The target is a CSN8/PSMD8/EIF3K domain-containing protein from Panicoideae.

Target sequence: MDLSAVQAALSDKSYTAVASLCDELLLQAASKGTNTDEWPYSVHLLAHLYINDLNSARFFWKSLPQEVKDTRPELAAVWRIGQCLWNRDYAGVNTAAQGFEWGPDLTEFITAFLEIW

Starting nanobody, numbered sequentially along the chain: QVQLQESGGGLVQAGGSLRLSCAVSGSTVSEYLMGWYRQAPGKQREFVASIGRKGITYYRDSVKGRFTISRDNAKNTVYLQMNSLKPEDTAVYYCNAQDLSSGWSLNYPTYWGQGTQVTVSS

A model of the two together, with the target as the first chain:
Amino acid sequence: MDLSAVQAALSDKSYTAVASLCDELLLQAASKGTNTDEWPYSVHLLAHLYINDLNSARFFWKSLPQEVKDTRPELAAVWRIGQCLWNRDYAGVNTAAQGFEWGPDLTEFITAFLEIW
Amino acid sequence: QVQLQESGGGLVQAGGSLRLSCAVSGSTVSEYLMGWYRQAPGKQREFVASIGRKGITYYRDSVKGRFTISRDNAKNTVYLQMNSLKPEDTAVYYCNAQDLSSGWSLNYPTYWGQGTQVTVSS
């Protein structure tokens, strides 16, 4: 699966574009039957939170197999941030963001997310 | 070449404790996001706990408060202290290391141990 457009958007800090890029690429992968084992679920979920599209974030989370939710702690940590946003628990957002060591790609994205929150 | 060797598994009564160890060789433990996963018979592998390079810990909700992950850099080893064990904690426990130095890739190289059996009897 070619994720170069997503990687470029992250490198350029074009975070508002990431959600639609991920949506389009995932739809293309599904129509072609492409394997999504290496899909960047954490980036995709955070992108919806970044543009304050909480409904799309919930739809995305609900569509995920339980196996993905159970085996990807970074993804679960992003979901916890989303849950805090639903409840307007802004202290909880900061706690959840500080309570996980994000991968390098997500570290900058999380930082930018916290700046607009 | 990174190698992970788990130890410390065994049979224990419900309510008891065990400490799992994961010895790292071929690299330095503090350069990785270290984690524990478990797989019960007939179930998929699931995340248990992780400790990041900065020492930040993260736990599956069902083990939070009962399990503690720690790291000893001098011994190049990660531990999982498991207290108040329940029969549902019965599984093969795997040590895991993720190399977060690959900042352009969204998939980090991952290394697994061979696993250690934990059995909790009622």
């Amino acid at each position: 699966m070619d994720l170069s457009a997503v990687q470029a958007a992250l490198s350029d800090k074009s975070y508002t574009a990431v959600a639609s890029l991920c949506d389009e690429l995932l739809l293309q992968a599904a129509s072609k039957g492409t394997n999504t084992d290496e899909w960047p679920y954490s980036v995709h979920l955070l992108a919806h939170l970044y543009i304050n599209d909480l409904n799309s974030a919930r739809f995305f989370w609900k569509s995920l197999p339980q196996e993905v939710k159970d085996t990807r702690p970074e993804l679960a940590a992003v979901w916890r941030i989303g849950q805090c946003l639903w409840n307007r628990d802004y202290a909880g957002v900061n706690t959840a963001a500080q309570g996980f060591e994000w991968g390098p790609d997500l570290t900058e994205f999380i930082t930018a997310f916290l700046e607009i929150w | 070449q990174v190698q992970l060797q788990e130890s410390g598994g065994g049979l224990v009564q419900a309510g008891g404790s065990l400490r799992l160890s994961c010895a790292v060789s071929g690299s330095t433990v503090s350069e990785y996001l270290m984690g524990w996963y478990r797989q019960a018979p007939g179930k998929q592998r699931e995340f248990v706990a992780s400790i990041g390079r900065k020492g930040i810990t993260y736990y599956r909700d069902s083990v939070k408060g009962r399990f503690t992950i720690s790291r000893d850099n001098a011994k190049n080893t990660v531990y999982l202290q498991m207290n108040s064990l329940k029969p549902e904690d019965t599984a093969v426990y795997y040590c895991n290391a993720q190399d977060l130095s690959s900042g352009w890739s969204l998939n980090y190289p991952t290394y697994w141990g061979q696993g250690t059996q934990v059995t909790v009897s009622s």

All structures and binding effects here are computed predictions, not laboratory measurements.

Step 1. The binder's Tyr58, in CDR2, rests against target Pro73, Ala77, Arg80 and Phe100. What does asparagine in its place do?

Prediction: The variant ranks lower than the starting design and has no reliable pose. A short polar side chain probably covers this largely nonpolar patch poorly.

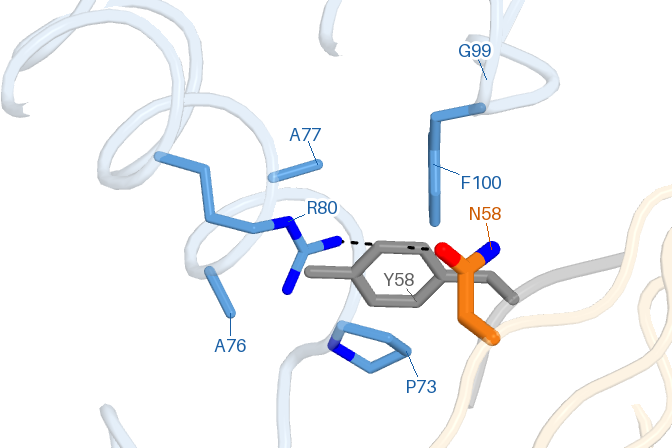
Asparagine (orange) in place of Tyr58 (gray), with target Pro73, Ala77, Arg80 and Phe100 (blue). Each close-up shows one of several predicted models, with close polar atoms joined by dashes; the text goes by what most predictions agree on, which may be fewer bonds.

Step 2. In CDR3, Asn107 hydrogen-bonds to target Glu38. How does aspartate in place of Asn107 fare?

Prediction: Predicted affinity decreases. The binding geometry is uncertain, but repulsion between the new carboxylate and target Glu38 is a plausible cause.

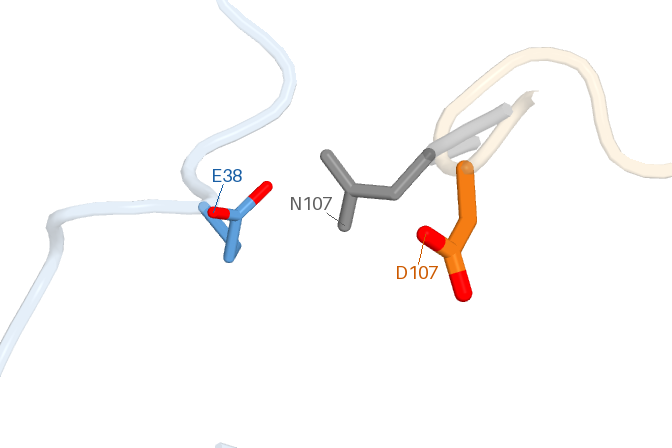
Aspartate in place of Asn107, with target Glu38.

Step 3. Lys54 in CDR2 touches target Glu101 and forms a backbone hydrogen bond with it, while Leu106 in CDR3 meets target Pro40. What about tryptophan in place of Lys54 and lysine in place of Leu106?

Prediction: The pair brings a predicted loss. No dependable complex emerges, and either mutation could be responsible.

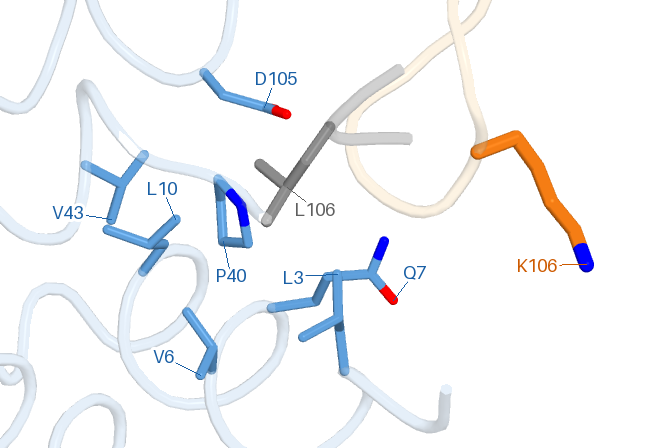
Lysine in place of Leu106, overlaid on the earlier pose, with target Leu3, Gln7 and Pro40.

Step 4. In CDR3, Gly103 grazes target Pro104 and Asp105, and Ser105 grazes the same aspartate. What follows from alanine in place of Gly103 and isoleucine in place of Ser105?

Prediction: The ranking is about the same, and neither mutation is kept. The isoleucine contacts target Gln7 and Asp105, while the alanine finds no lasting partner. Binder Gln44 gains a hydrogen bond and Asn107 loses one, so small effects may cancel.

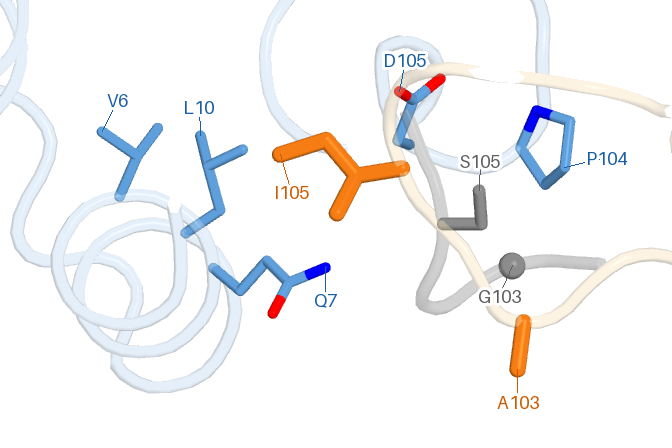
Isoleucine in place of Ser105 and alanine in place of Gly103, with target Gln7, Pro104 and Asp105.

Step 5. Arg53 in CDR2 holds target Glu101 through a salt bridge and a backbone hydrogen bond, and binder Leu106 touches target Pro40. What happens with glycine in place of Arg53 and tyrosine in place of Leu106?

Prediction: Predicted affinity increases greatly, and this becomes the working design. Gly53 keeps the backbone bond. Tyr106 lies against target Leu3, Glu38, Trp39 and Pro40 and hydrogen-bonds to Gln7. This broader contact may outweigh losing the salt bridge and binder Asn107's hold on target Glu38, though neither mutation is tested alone.

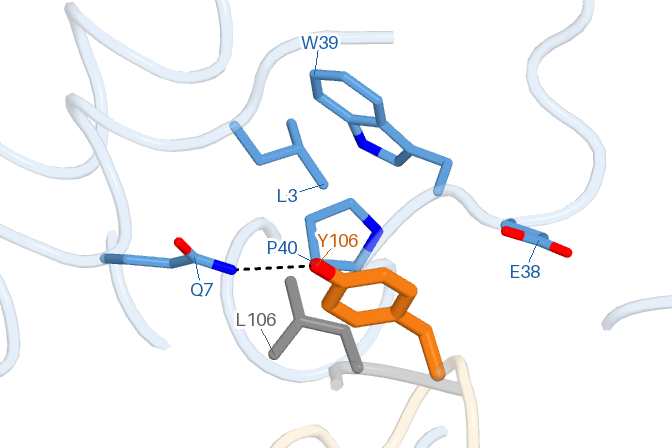
Tyrosine in place of Leu106, with the old binder overlaid on the new pose beside target Leu3, Gln7, Trp39 and Pro40.

Step 6. In CDR2, Ser50 and Thr57 only brush target Phe100 and Gly99, respectively. How do tyrosine in place of Ser50 and histidine in place of Thr57 compare?

Prediction: The variant ranks far lower, without a trustworthy pose. One or both rings may be too bulky for the available space.

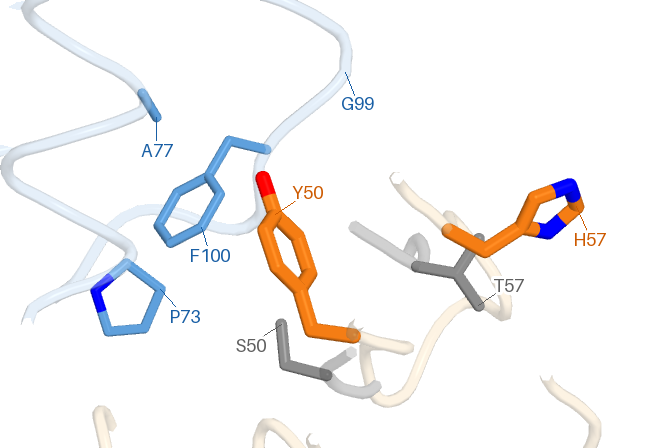
Tyrosine in place of Ser50 and histidine in place of Thr57, with target Pro73, Gly99 and Phe100.

Step 7. Leu33 in CDR1 has no consistent contact with the target. What does arginine in its place change?

Prediction: There is a predicted gain, and Arg33 joins the working design. It forms a salt bridge with target Glu74, leans on Phe100 and hydrogen-bonds to the Glu101 backbone. Its length and positive charge apparently suit this site, even though binder Arg60 loses its salt bridge to target Asp70.

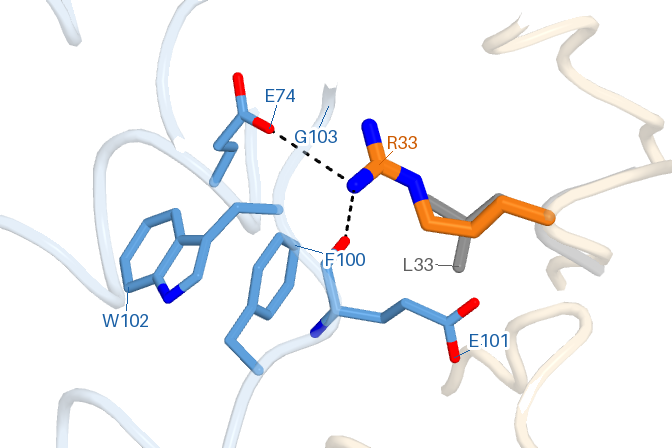
Arginine in place of Leu33, with target Glu74, Phe100 and Glu101.

Step 8. The backbone of binder Gly53 bonds to target Glu101, and Tyr58 covers target Pro73, Ala77 and Phe100. What comes of alanine in place of Gly53 and glutamine in place of Tyr58?

Prediction: Predicted affinity decreases sharply. Ala53 preserves the backbone bond. Gln58 touches target Phe100 and bonds to the Gly99 backbone, but leaves Pro73 and Ala77. As in step 1, lost nonpolar contact is the likely cause.

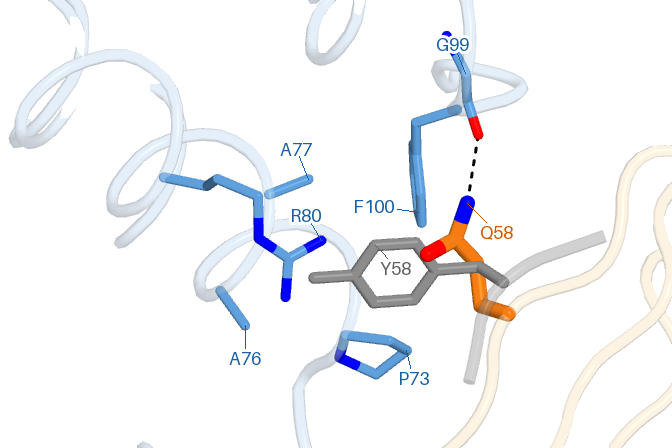
Glutamine in place of Tyr58, with target Pro73, Ala77, Gly99 and Phe100.

Step 9. Binder Arg33 engages target Glu74, Phe100 and Glu101, while Gly52 in CDR2 just reaches that last residue. What about isoleucine in place of Arg33 and leucine in place of Gly52?

Prediction: A large predicted loss follows, with no settled pose. Isoleucine cannot form the salt bridge, and leucine may crowd target Glu101.

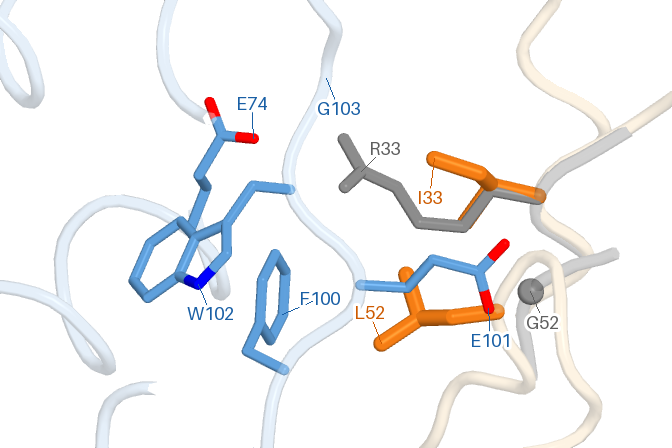
Isoleucine in place of Arg33 and leucine in place of Gly52, overlaid on the earlier pose, with target Glu74 and Glu101.

Step 10. Starting from those same contacts, how do lysine in place of Arg33 and proline in place of Gly52 fare?

Prediction: This pair ranks far lower and cannot be placed reliably. Keeping the positive charge is not enough here: lysine may reproduce arginine's contacts poorly, or proline may distort CDR2.

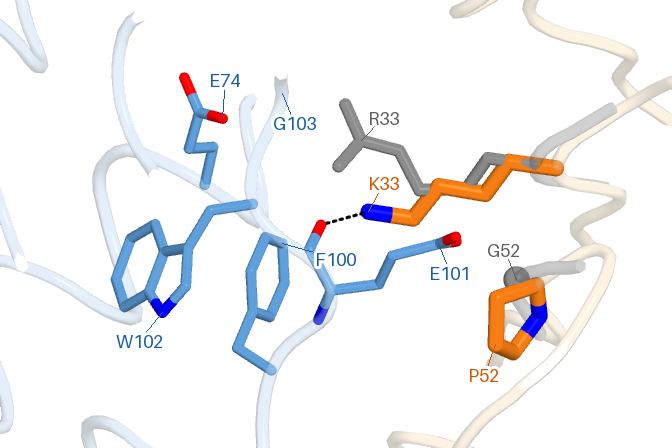
Lysine in place of Arg33 and proline in place of Gly52, with target Glu74, Phe100 and Glu101.

Step 11. Binder Arg33 pairs with target Glu74, while Tyr108 in CDR3 touches target Gly103 and Pro104 and hydrogen-bonds to Asp105. What results from glutamate in place of Arg33 and phenylalanine in place of Tyr108?

Prediction: Predicted affinity decreases steeply, and the pose is unresolved. Glutamate probably repels target Glu74, and phenylalanine lacks tyrosine's hydrogen-bonding hydroxyl.

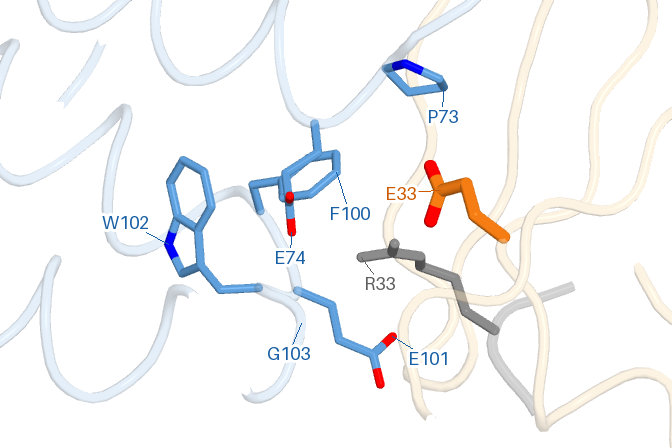
Glutamate in place of Arg33, with target Glu74, Phe100 and Glu101.

Step 12. Binder Ser50 skims target Phe100, while Ser105 bonds to target Asp105 through both backbone and side chain and touches target Leu106. What do arginine in place of Ser50 and glycine in place of Ser105 do?

Prediction: The predicted loss is large, and no clear binding mode appears. Arginine may be too long for this site, while glycine removes a hydroxyl and may loosen CDR3.

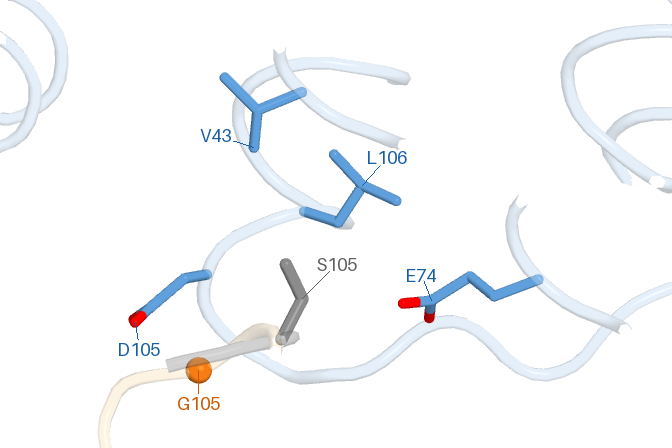
Glycine in place of Ser105, with target Val43, Asp105 and Leu106.

Step 13. Binder Ser50 still skims target Phe100, and Tyr106 contacts target Leu3, Gln7 and Glu38 through Pro40. What happens with isoleucine in place of Ser50 and aspartate in place of Tyr106?

Prediction: The variant ranks higher and becomes the working design. Ile50 meets target Pro73, and framework Phe47 adds contact with target Asp70 and Ala76. Asp106 settles against target Pro40, Tyr41 and Ser42, hydrogen-bonding to the backbones of the latter two and to the serine side chain. Together, these bonds and the added packing seem to outweigh the aspartate's closeness to negatively charged target Glu74.

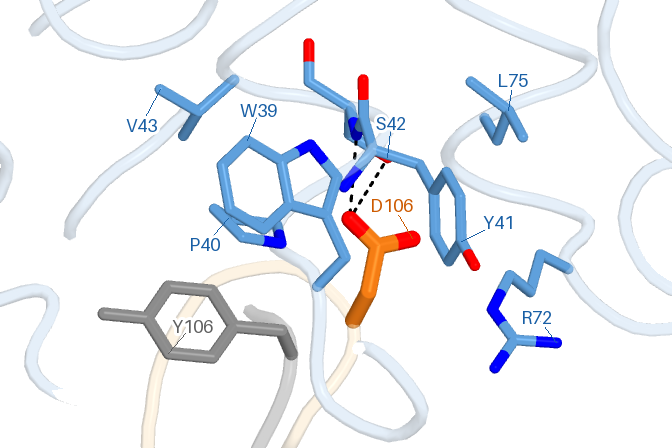
Aspartate in place of Tyr106, with target Pro40, Tyr41 and Ser42.

Step 14. Binder Tyr58 sits on target Pro73, Ala77 and Phe100. How does methionine in its place compare?

Prediction: Predicted affinity is essentially unchanged, so tyrosine stays. Methionine covers the same patch and also reaches target Arg80. This suggests that the position needs nonpolar bulk more than an aromatic ring.

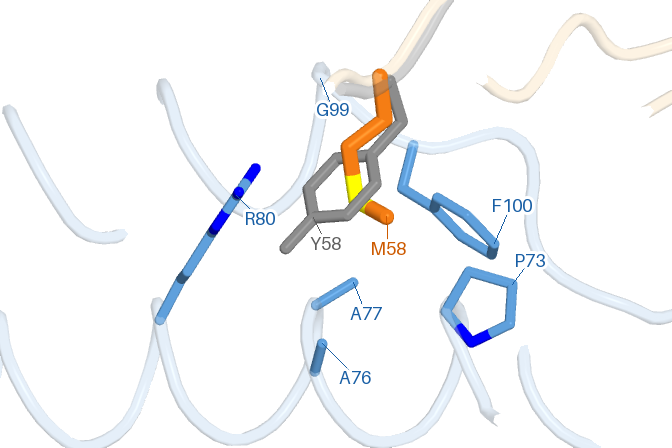
Methionine in place of Tyr58, with target Pro73, Ala77, Arg80 and Phe100.

Step 15. Binder Ser105 now touches target Pro40 and hydrogen-bonds with target Val43 and Asp105, and binder Tyr108 also bonds to that aspartate. What about asparagine in place of Ser105 and leucine in place of Tyr108?

Prediction: The design ranks lower. Asn105 only grazes target Asp105, Leu108 has no stable partner, and binder Asp106 lets go of target Tyr41. Disruption of CDR3's hydrogen bonds is the likely explanation.

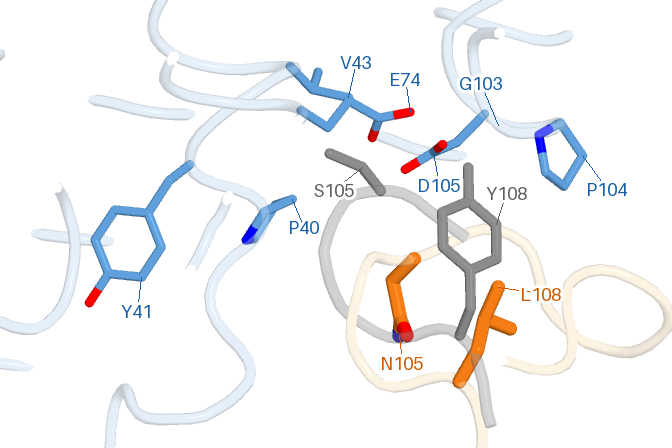
Asparagine in place of Ser105 and leucine in place of Tyr108, with target Tyr41, Val43 and Asp105.

Step 16. In CDR3, Leu100 touches target Gly103, and Asp106 bonds to target Tyr41 and Ser42. What follows from glycine in place of Leu100 and tryptophan in place of Asp106?

Prediction: The ranking holds about level, and the pair is set aside. Trp106 spreads over target Leu3, Gln7, Leu10, Glu38 through Pro40, and Val43, while Gly100 hardly reaches target Pro104. The aspartate's bonds disappear and binder Trp104 loses target Leu3, Val6 and Pro40, suggesting an even trade.

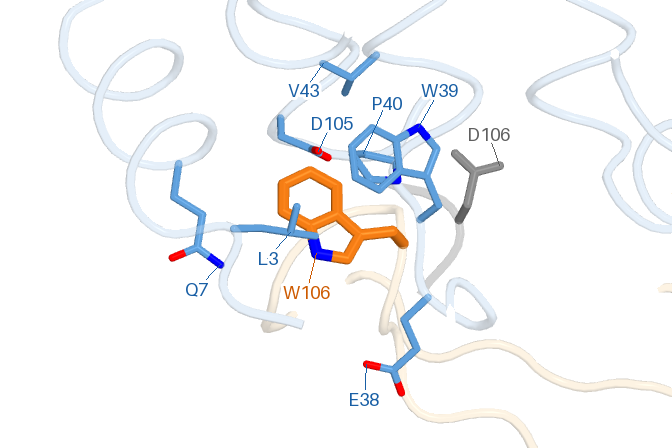
Tryptophan in place of Asp106, with target Leu3, Gln7, Trp39 and Pro40.

Step 17. Binder Ile50 contacts target Pro73, and the Gly53 backbone bonds to target Glu101. What do valine in place of Ile50 and leucine in place of Gly53 change?

Prediction: Predicted affinity stays similar, and the working design is retained. Val50 touches target Pro73 and Phe100, and Leu53 keeps the backbone bond, so both apparently fill the existing roles.

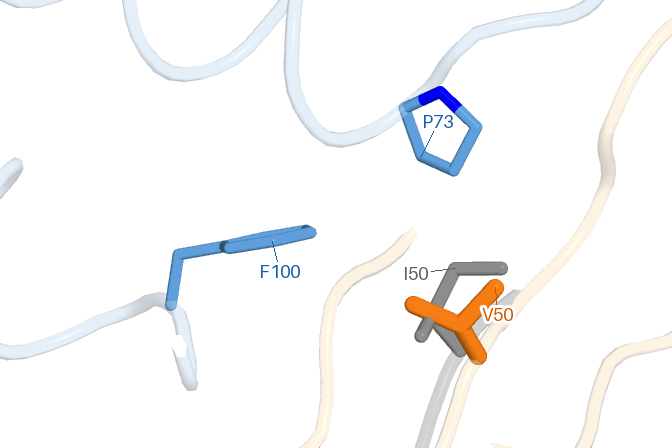
Valine in place of Ile50, with target Pro73 and Phe100.

Step 18. Binder Arg33 contacts target Glu74, Phe100 and Glu101, whereas Tyr59 in CDR2 has no regular target partner. How do lysine in place of Arg33 and isoleucine in place of Tyr59 fare?

Prediction: The result is a predicted loss. Lysine keeps the salt bridge and hydrogen bond but loses target Phe100, and Ile59 stays out of contact. Binder Asp106 also loses target Tyr41. Arginine's flat guanidinium group may pack better, although an effect from position 59 cannot be excluded.

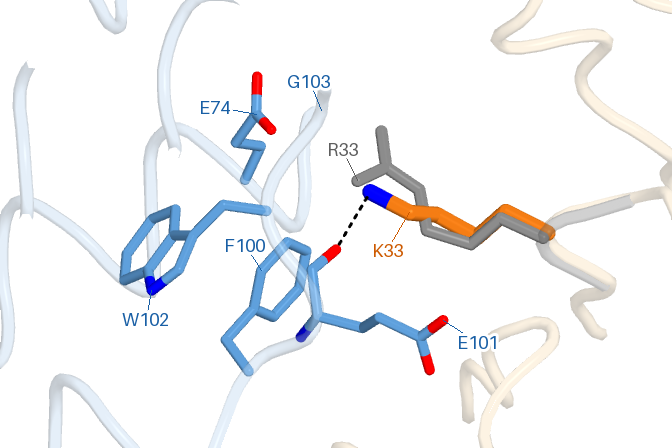
Lysine in place of Arg33, with target Glu74, Phe100 and Glu101.

Step 19. Binder Arg33 has those same partners, and Gly52 lightly touches target Glu101. What results from lysine in place of Arg33 and alanine in place of Gly52?

Prediction: The variant ranks far lower. Ala52 presses on target Glu101, Lys33 loses the salt bridge and hydrogen bond, and binder Ile56 loses its backbone bond to target Glu101. Since lysine keeps its polar contacts in step 18, even a methyl group at position 52 probably pushes the surfaces apart.

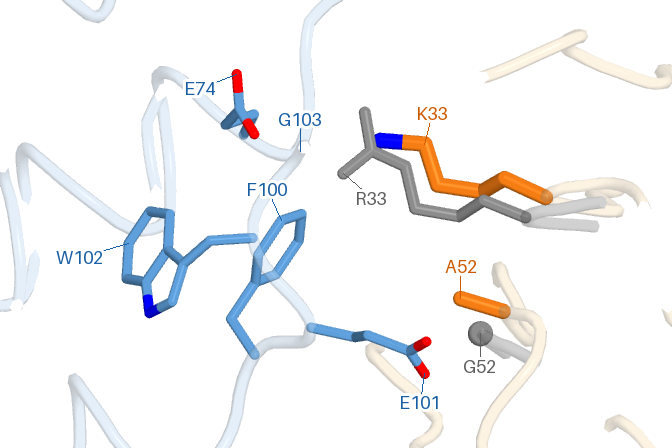
Lysine in place of Arg33 and alanine in place of Gly52, with target Glu74, Phe100 and Glu101.

The best design overall comes from step 13 and ranks far higher than the start, with a confidently predicted interface. It carries arginine in place of Leu33, isoleucine in place of Ser50, glycine in place of Arg53 and aspartate in place of Leu106.

Final sequence: QVQLQESGGGLVQAGGSLRLSCAVSGSTVSEYRMGWYRQAPGKQREFVAIIGGKGITYYRDSVKGRFTISRDNAKNTVYLQMNSLKPEDTAVYYCNAQDLSSGWSDNYPTYWGQGTQVTVSS

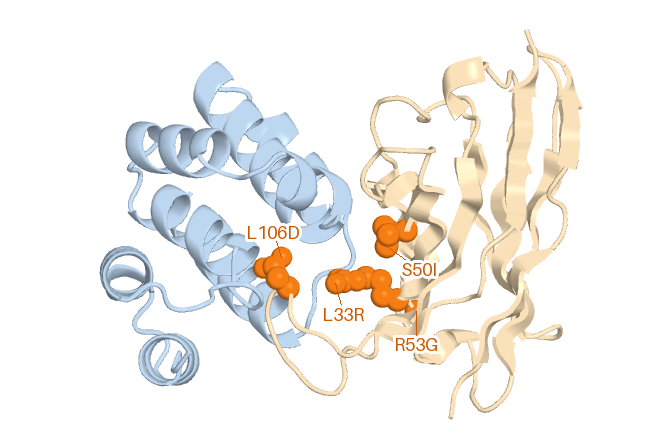
The final complex, with the target pale blue, the binder pale orange and the mutated side chains as orange spheres.

Around target Glu74, Phe100 and Glu101, the predictions favor arginine at binder position 33 and glycine at 52, with backbone hydrogen bonds from 53, 54 and 56. The patch around target Pro73 suits isoleucine or valine at binder position 50 and tyrosine or methionine at 58, alongside framework Phe47.

In CDR3, the favored arrangement puts Trp104 against the target's N-terminal region and keeps the hydrogen bonds of Ser105, Asn107 and Tyr108. Binder position 106 can use either an aspartate that bonds to the target backbone or a large aromatic that covers the surface around target Pro40.

The predictions disfavor short polar residues at binder position 58 and aspartate at 107. On the less direct evidence of paired mutations, they also disfavor replacing Arg33, adding a side chain at 52, placing tyrosine or arginine at 50, and giving up the hydrogen bonds at 105 and 108.